How does a small protein grip a long stretch of helices where oily side chains lie among charged ones? It has to cover the hydrophobic surface without leaving buried charges unpaired. That is the problem posed by this chemotaxis protein from Alphaproteobacteria, and the binder is a 64-residue minibinder with two helices. All structures here are computed, so every effect on binding is a prediction rather than a measurement.

Target sequence: MDAFSTDTLTGAGMGLAAAGALAGLRWLVMGKAREIDGLPAQVQALRLDLVRTGARLDRAEADIANDKAGRRAFGTVEILVSKISADIGHLSADLQKLSDRHERGNQEIWAAIDRMRGAG

Starting binder sequence: SLEEQFEEIEELEKELLKKLKDAKKKDGDDPEGQQEDIKIIIKKAKKLRDLAMEFAEELEKENE

Folding the sequences together gives this model.
């Protein structure tokens, strides 16, 4: 329980803390989206999982109406919150990898420009 | 913006996890209070899902 909670919070928090990298990535991706491996598939996987999670939340809400609210409903909601956090964390980590690749590409472009100017 | 959406999601996750922890402490001691907390937690979890769906939609727009 404690390890599960801590790992979930840390993973989601670290993924969301990459928000600054996302701003740069957004600008670069707008013009280069077709060259980004796996991003559309990961976004689709997130959307499908969110639809499934929403259905489970509806069932948990109905269970409370038919059961004394307690350990079952609480456990179900805890799992669903953790799943949403993990899904967002995984997507954020992939966006960070993309941002890192674009940063390296920019550095290579500037280095090539410098070599051309220095050679002249 | 995606940055604002991330921040909103992160704040809601923190709030939701705190509510879950507090509700867990009421197990056996205050079952009526725990039941009310669970109802609030479900409402907030649905909001978190909605925010995550909006984030995914924005990413698709940026990826087009």
């Amino acid at each position: 329980m404690d390890a599960f909670s801590t790992d979930t919070l840390t993973g989601a928090g670290m993924g969301l803390a990459a928000a600054g990298a996302l701003a740069g990535l957004r600008w670069l991706v707008m013009g280069k989206a077709r060259e980004i491996d796996g991003l559309p598939a990961q976004v689709q996987a997130l959307r499908l999982d969110l639809v499934r999670t929403g259905a489970r939340l509806d069932r948990a809400e109905a269970d409370i109406a038919n059961d004394k609210a307690g350990r079952r409903a609480f456990g179900t909601v805890e799992i669903l919150v953790s799943k949403i956090s993990a899904d967002i964390g995984h997507l954020s980590a992939d966006l960070q990898k993309l941002s890192d690749r674009h940063e390296r590409g920019n550095q290579e472009i500037w280095a090539a420009i410098d070599r051309m100017r220095g050679a002249g | 913006s995606l940055e604002e959406q991330f921040e909103e999601i992160e704040e809601l996750e923190k709030e939701l996890l705190k509510k879950l922890k507090d509700a867990k402490k009421k197990d056996g001691d205050d079952p009526e209070g725990q039941q009310e907390d669970i109802k609030i937690i479900i409402k907030k979890a649905k909001k978190l899902r909605d925010l995550a769906m909006e984030f995914a939609e924005e990413l698709e727009k940026e990826n087009e």

What happens when Gln35, in the binder's second helix, changes to Glu? The modelled interface is essentially unchanged. The edit adds a negative charge, but neither version has a reliable placement on the target, so the starting sequence remains the working design.

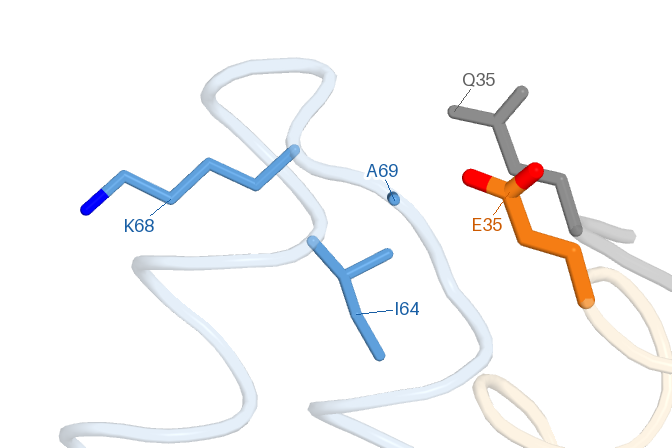
Binder Gln35 to Glu near target Ile64, Lys68 and Ala69, with the old side chain gray, the new one orange and target residues blue. Here and below, any dashes link polar atoms that lie close in one sampled model; the text follows the consensus of the predictions, so the two can differ.

What about Glu62 to Trp, near that helix's end? Again the modelled interface holds level. Even with a large aromatic ring, the mutant finds no definite position, and the edit is dropped.

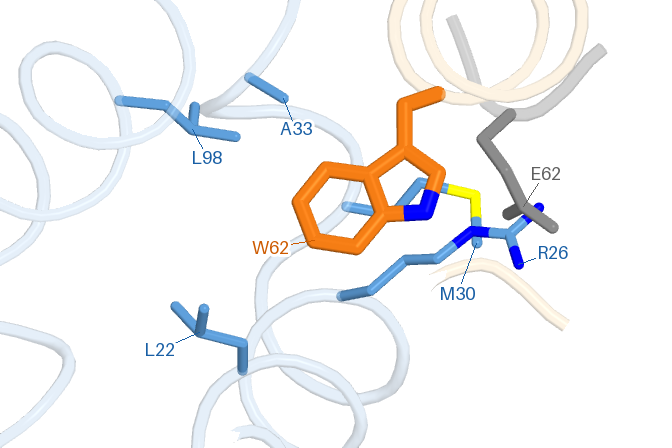
Glu62 to Trp, with target Leu22, Arg26 and Met30.

How does the first helix respond to Glu3 to Gly, Phe6 to Trp and Lys24 to Arg together? The modelled interface neither improves nor deteriorates. Placement stays too uncertain to interpret contacts, and none of these edits is kept.

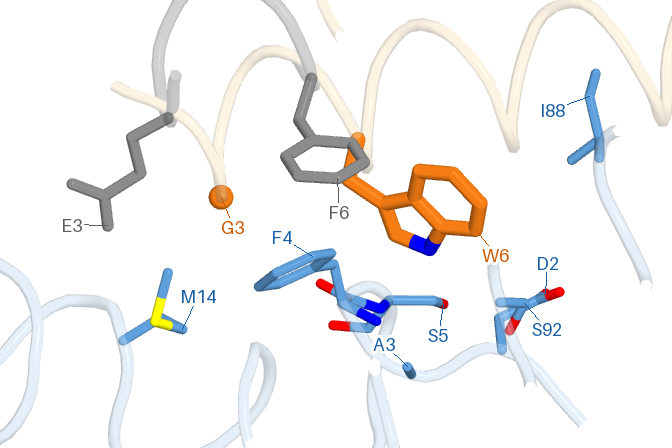
Phe6 to Trp and Glu3 to Gly, with target Phe4, Met14 and Ile88.

What does Asn63 to Phe do at the tip of the second helix? The modelled interface improves greatly. The binder now takes a well-defined position, with Phe63 against target Ile36, Leu39, Pro40 and Val43. This hydrophobic cluster probably suits an aromatic ring much better than a polar amide. The mutant becomes the working design.

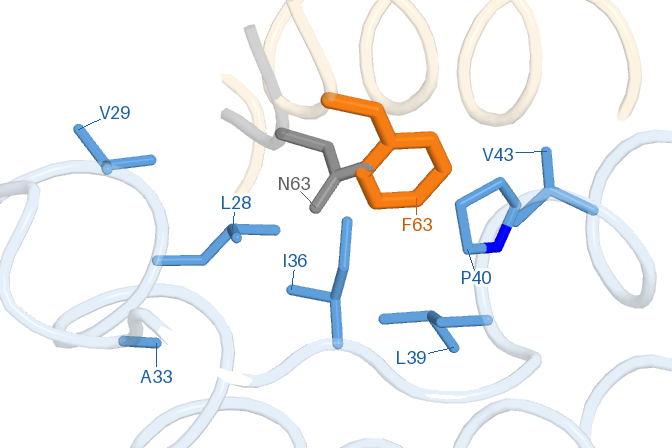
Asn63 to Phe, with target Ile36, Leu39, Pro40 and Val43.

Does Gly28 to Trp, in the binder's loop, make a difference? The modelled interface deteriorates, so Gly28 stays. Neither residue touches the target consistently, although binder Phe63 exchanges target Ile36 for Ala33. The contacts offer no clear explanation; the loop may need glycine's flexibility.

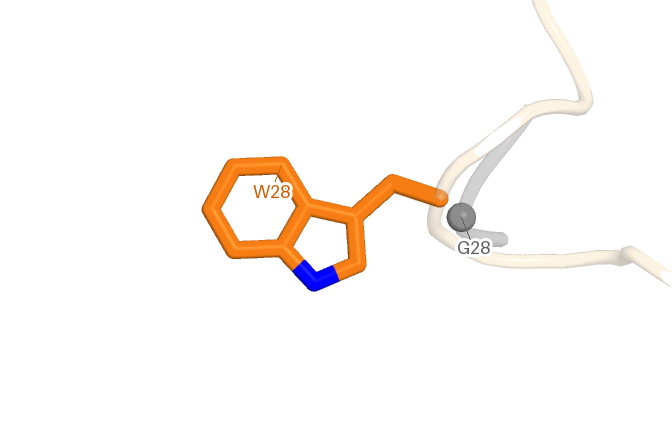
Gly28 to Trp, with no target residue near enough to draw.

What follows from combining Asp27 to Glu in the loop with Gln35 to Leu and Phe63 to Asn? The modelled interface deteriorates sharply, and the mutant is discarded. It has no dependable placement. Beforehand, Asp27 makes no lasting contact and Gln35 only grazes target Ile64 and Gly70, so losing Phe63 is the likeliest cause, given that ring's earlier effect alone.

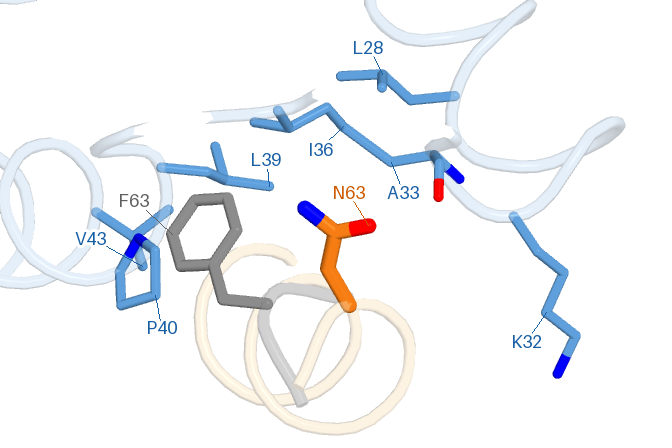
Phe63 to Asn, with target Ile36, Leu39, Pro40 and Val43.

How does Leu48 to Gln fare, midway along the second helix? The modelled interface deteriorates. Leucine rests on target Ile84, whereas glutamine meets Ile88, and the first helix loses contacts with target Leu22, Leu25 and Arg26. A polar amide is probably a poor partner for these isoleucines, and Leu48 is retained.

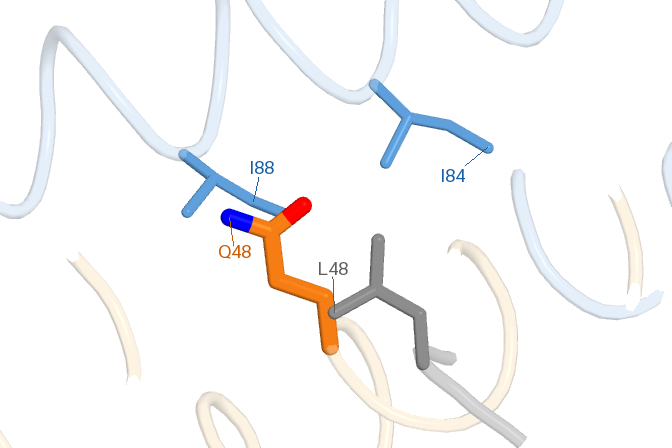
Leu48 to Gln, with target Ile84 and Ile88.

And Phe6 to Lys, in the first helix? Here the modelled interface deteriorates greatly. The ring lies against target Ala21, Leu22, Leu25 and Ser92, but lysine finds no steady partner. The binder shifts, and its Glu3 loses a salt bridge to target Arg26. This largely nonpolar patch seems unsuited to a charge, so Phe6 stays.

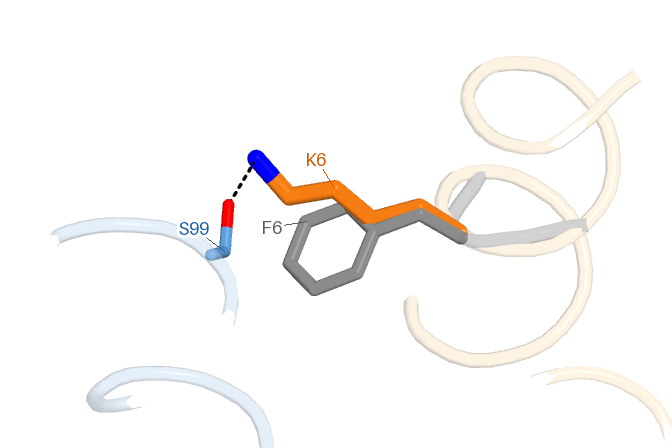
Phe6 to Lys, with the old binder overlaid on the new pose and target Ser99 drawn.

What comes of Ala45 to Leu in the second helix? The modelled interface improves, and the edit joins the working design. Alanine touches only target Leu57, while leucine also reaches Thr53 and Leu80, plausibly filling spare room. Binder Ile41 and Ile42 gain packing nearby, though some more distant contacts are lost.

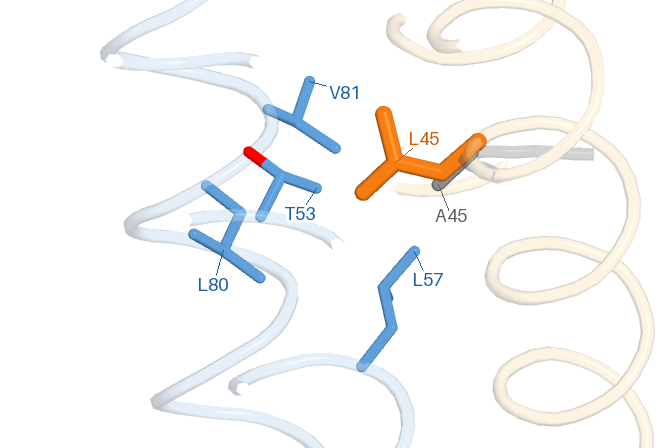
Ala45 to Leu, with target Thr53, Leu57 and Leu80.

What if Gln34 to Phe and Gln35 to Lys, early in the second helix, accompany Leu45 to Ala? The modelled interface improves, and all three edits carry forward. Where Gln34 only brushes target Phe74, Phe34 lies against Ala69, Gly70, Arg71 and Phe74. Lys35 keeps glutamine's hydrogen bond to the backbone of target Ile64, adds one to that of Asp67 and touches Ala69. Ala45 again reaches only target Leu57. The gains around the target's loop may outweigh that loss, but no edit can be credited separately.

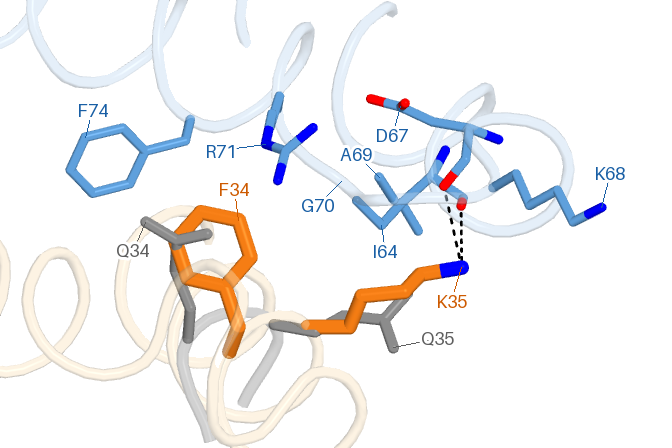
Gln35 to Lys and Gln34 to Phe, with target Ile64, Asp67, Ala69 and Phe74.

In this working design, what does Phe63 to Asn do alone? The modelled interface deteriorates severely. Phenylalanine contacts target Leu28, Ile36, Leu39, Pro40 and Val43, of which asparagine keeps only Leu39. Binder Glu57 also loses its salt bridge to target Arg47. This supports the idea of a hydrophobic anchor, and Phe63 remains.

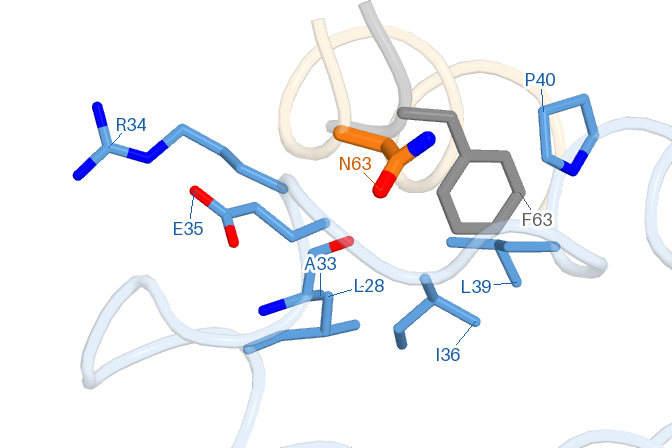
Phe63 to Asn, with target Leu28, Ile36, Leu39 and Pro40.

How does the second helix take Ala56 to Lys? The modelled interface deteriorates by a wide margin. Alanine sits against target Arg47; lysine extends to Val43 and Leu46 as well, but brings its positive charge close to the arginine's. Repulsion, perhaps with crowding, likely outweighs the added contact. Ala56 is kept.

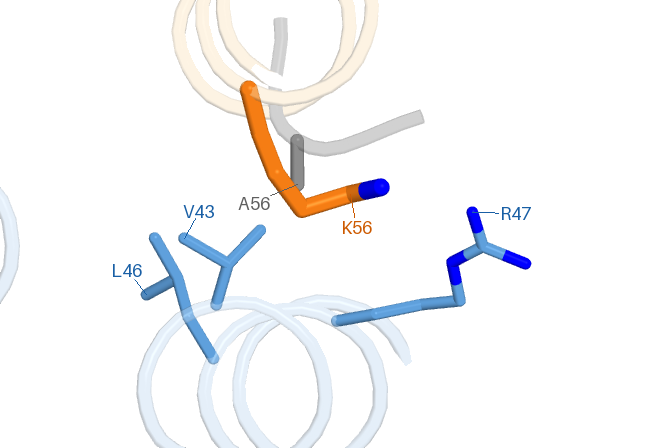
Ala56 to Lys, with target Val43, Leu46 and Arg47.

What is the effect of Glu62 to Leu? The modelled interface stays much the same, and Glu62 remains. Both side chains touch target Leu28 and Val29, so glutamate's nonpolar stem may already supply what this spot can use.

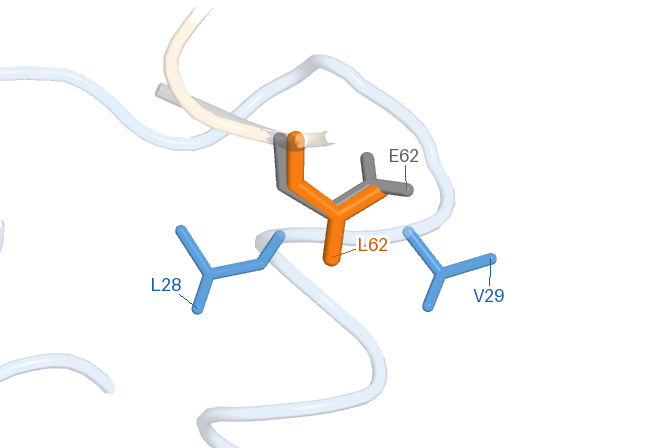
Glu62 to Leu, with target Leu28 and Val29.

And the loop edit Asp27 to Glu by itself? It leaves the modelled interface about where it was. Either acid rests against target Arg71 and forms a salt bridge with it, so the extra length appears to add nothing. Asp27 stays.

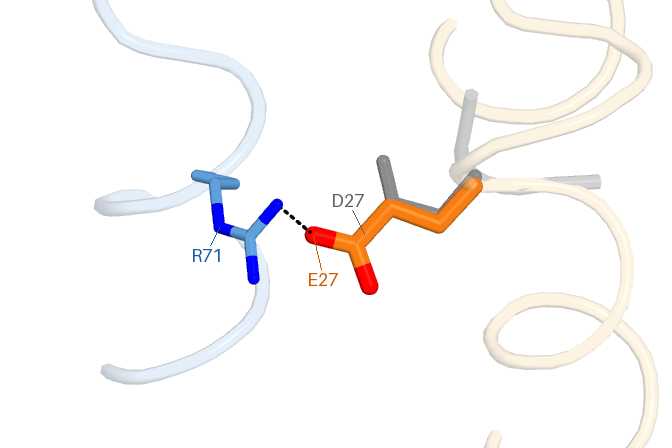
Asp27 to Glu, with target Arg71.

What happens with Ile38 to Asp in the second helix? The modelled interface deteriorates steeply, so Ile38 is retained. Isoleucine nestles among target Ile64, Gly70, Ala73 and Phe74, while aspartate keeps only Ile64 and Phe74. Binder Lys35 also loses its hydrogen bonds to the target's backbone. New salt bridges form elsewhere, but probably cannot repay the cost of putting a charge in this nonpolar niche.

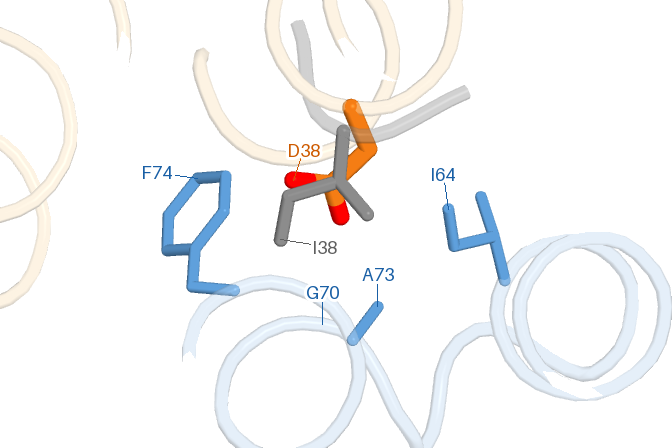
Ile38 to Asp, with target Ile64, Gly70, Ala73 and Phe74.

How does Asp27 to Tyr combine with Arg49 to Phe and Met53 to Leu in the second helix? The modelled interface deteriorates, and the mutant is set aside. Tyr27 trades the salt bridge with target Arg71 for a hydrogen bond and touches target Phe4. Phe49 keeps target Leu50, leaves Gly54 and adds Thr53, Leu57, Leu80 and Ile84, while Leu53 loses target Val51. Some first-helix packing also disappears. Broader hydrophobic contact at one spot evidently guarantees nothing, and the responsible edit cannot be singled out.

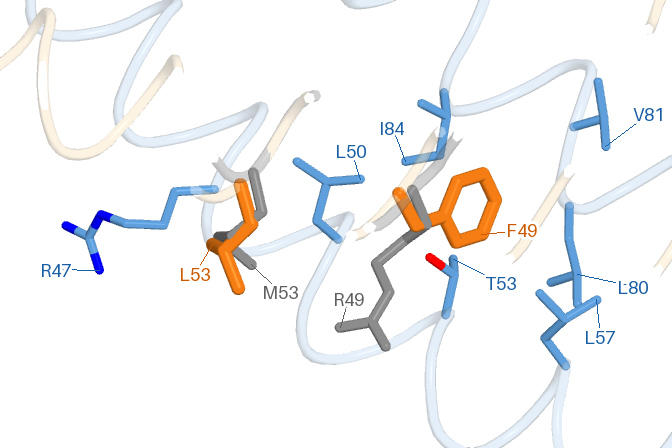
Arg49 to Phe and Met53 to Leu, with target Arg47, Leu50, Leu57 and Ile84.

The best design overall is the working design carrying Gln34 to Phe, Gln35 to Lys and Asn63 to Phe. Its modelled interface improves greatly on the start.

Final binder sequence: SLEEQFEEIEELEKELLKKLKDAKKKDGDDPEGFKEDIKIIIKKAKKLRDLAMEFAEELEKEFE

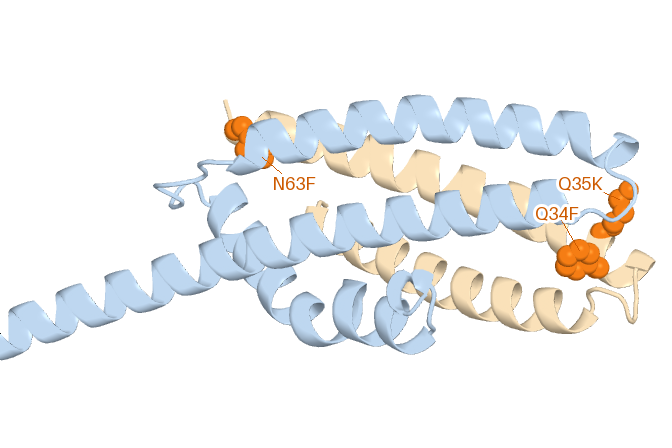
The whole final complex, with the target pale blue, the binder pale orange and side chains that differ from the start as orange spheres.

For this target, the predictions favor hydrophobic anchors spread along the binder. Phe63 supplies a ring for the cluster around target Leu39, and Phe6 another for the patch around target Leu22. Ile38 and Leu48 provide branched nonpolar side chains against target Ile64 and Ile84, respectively. At the target's loop, an aromatic residue at binder position 34 and a hydrogen-bond donor at 35 are favored, though only tested together. Position 45 accepts alanine, but leucine does better when compared alone.

Near the target's arginines, the predictions favor a small residue at binder position 56 over lysine, and accept either acid at 27. They argue against polar or charged replacements for the anchors, a positive charge beside target Arg47, and a bulky ring in place of the binder's loop Gly28.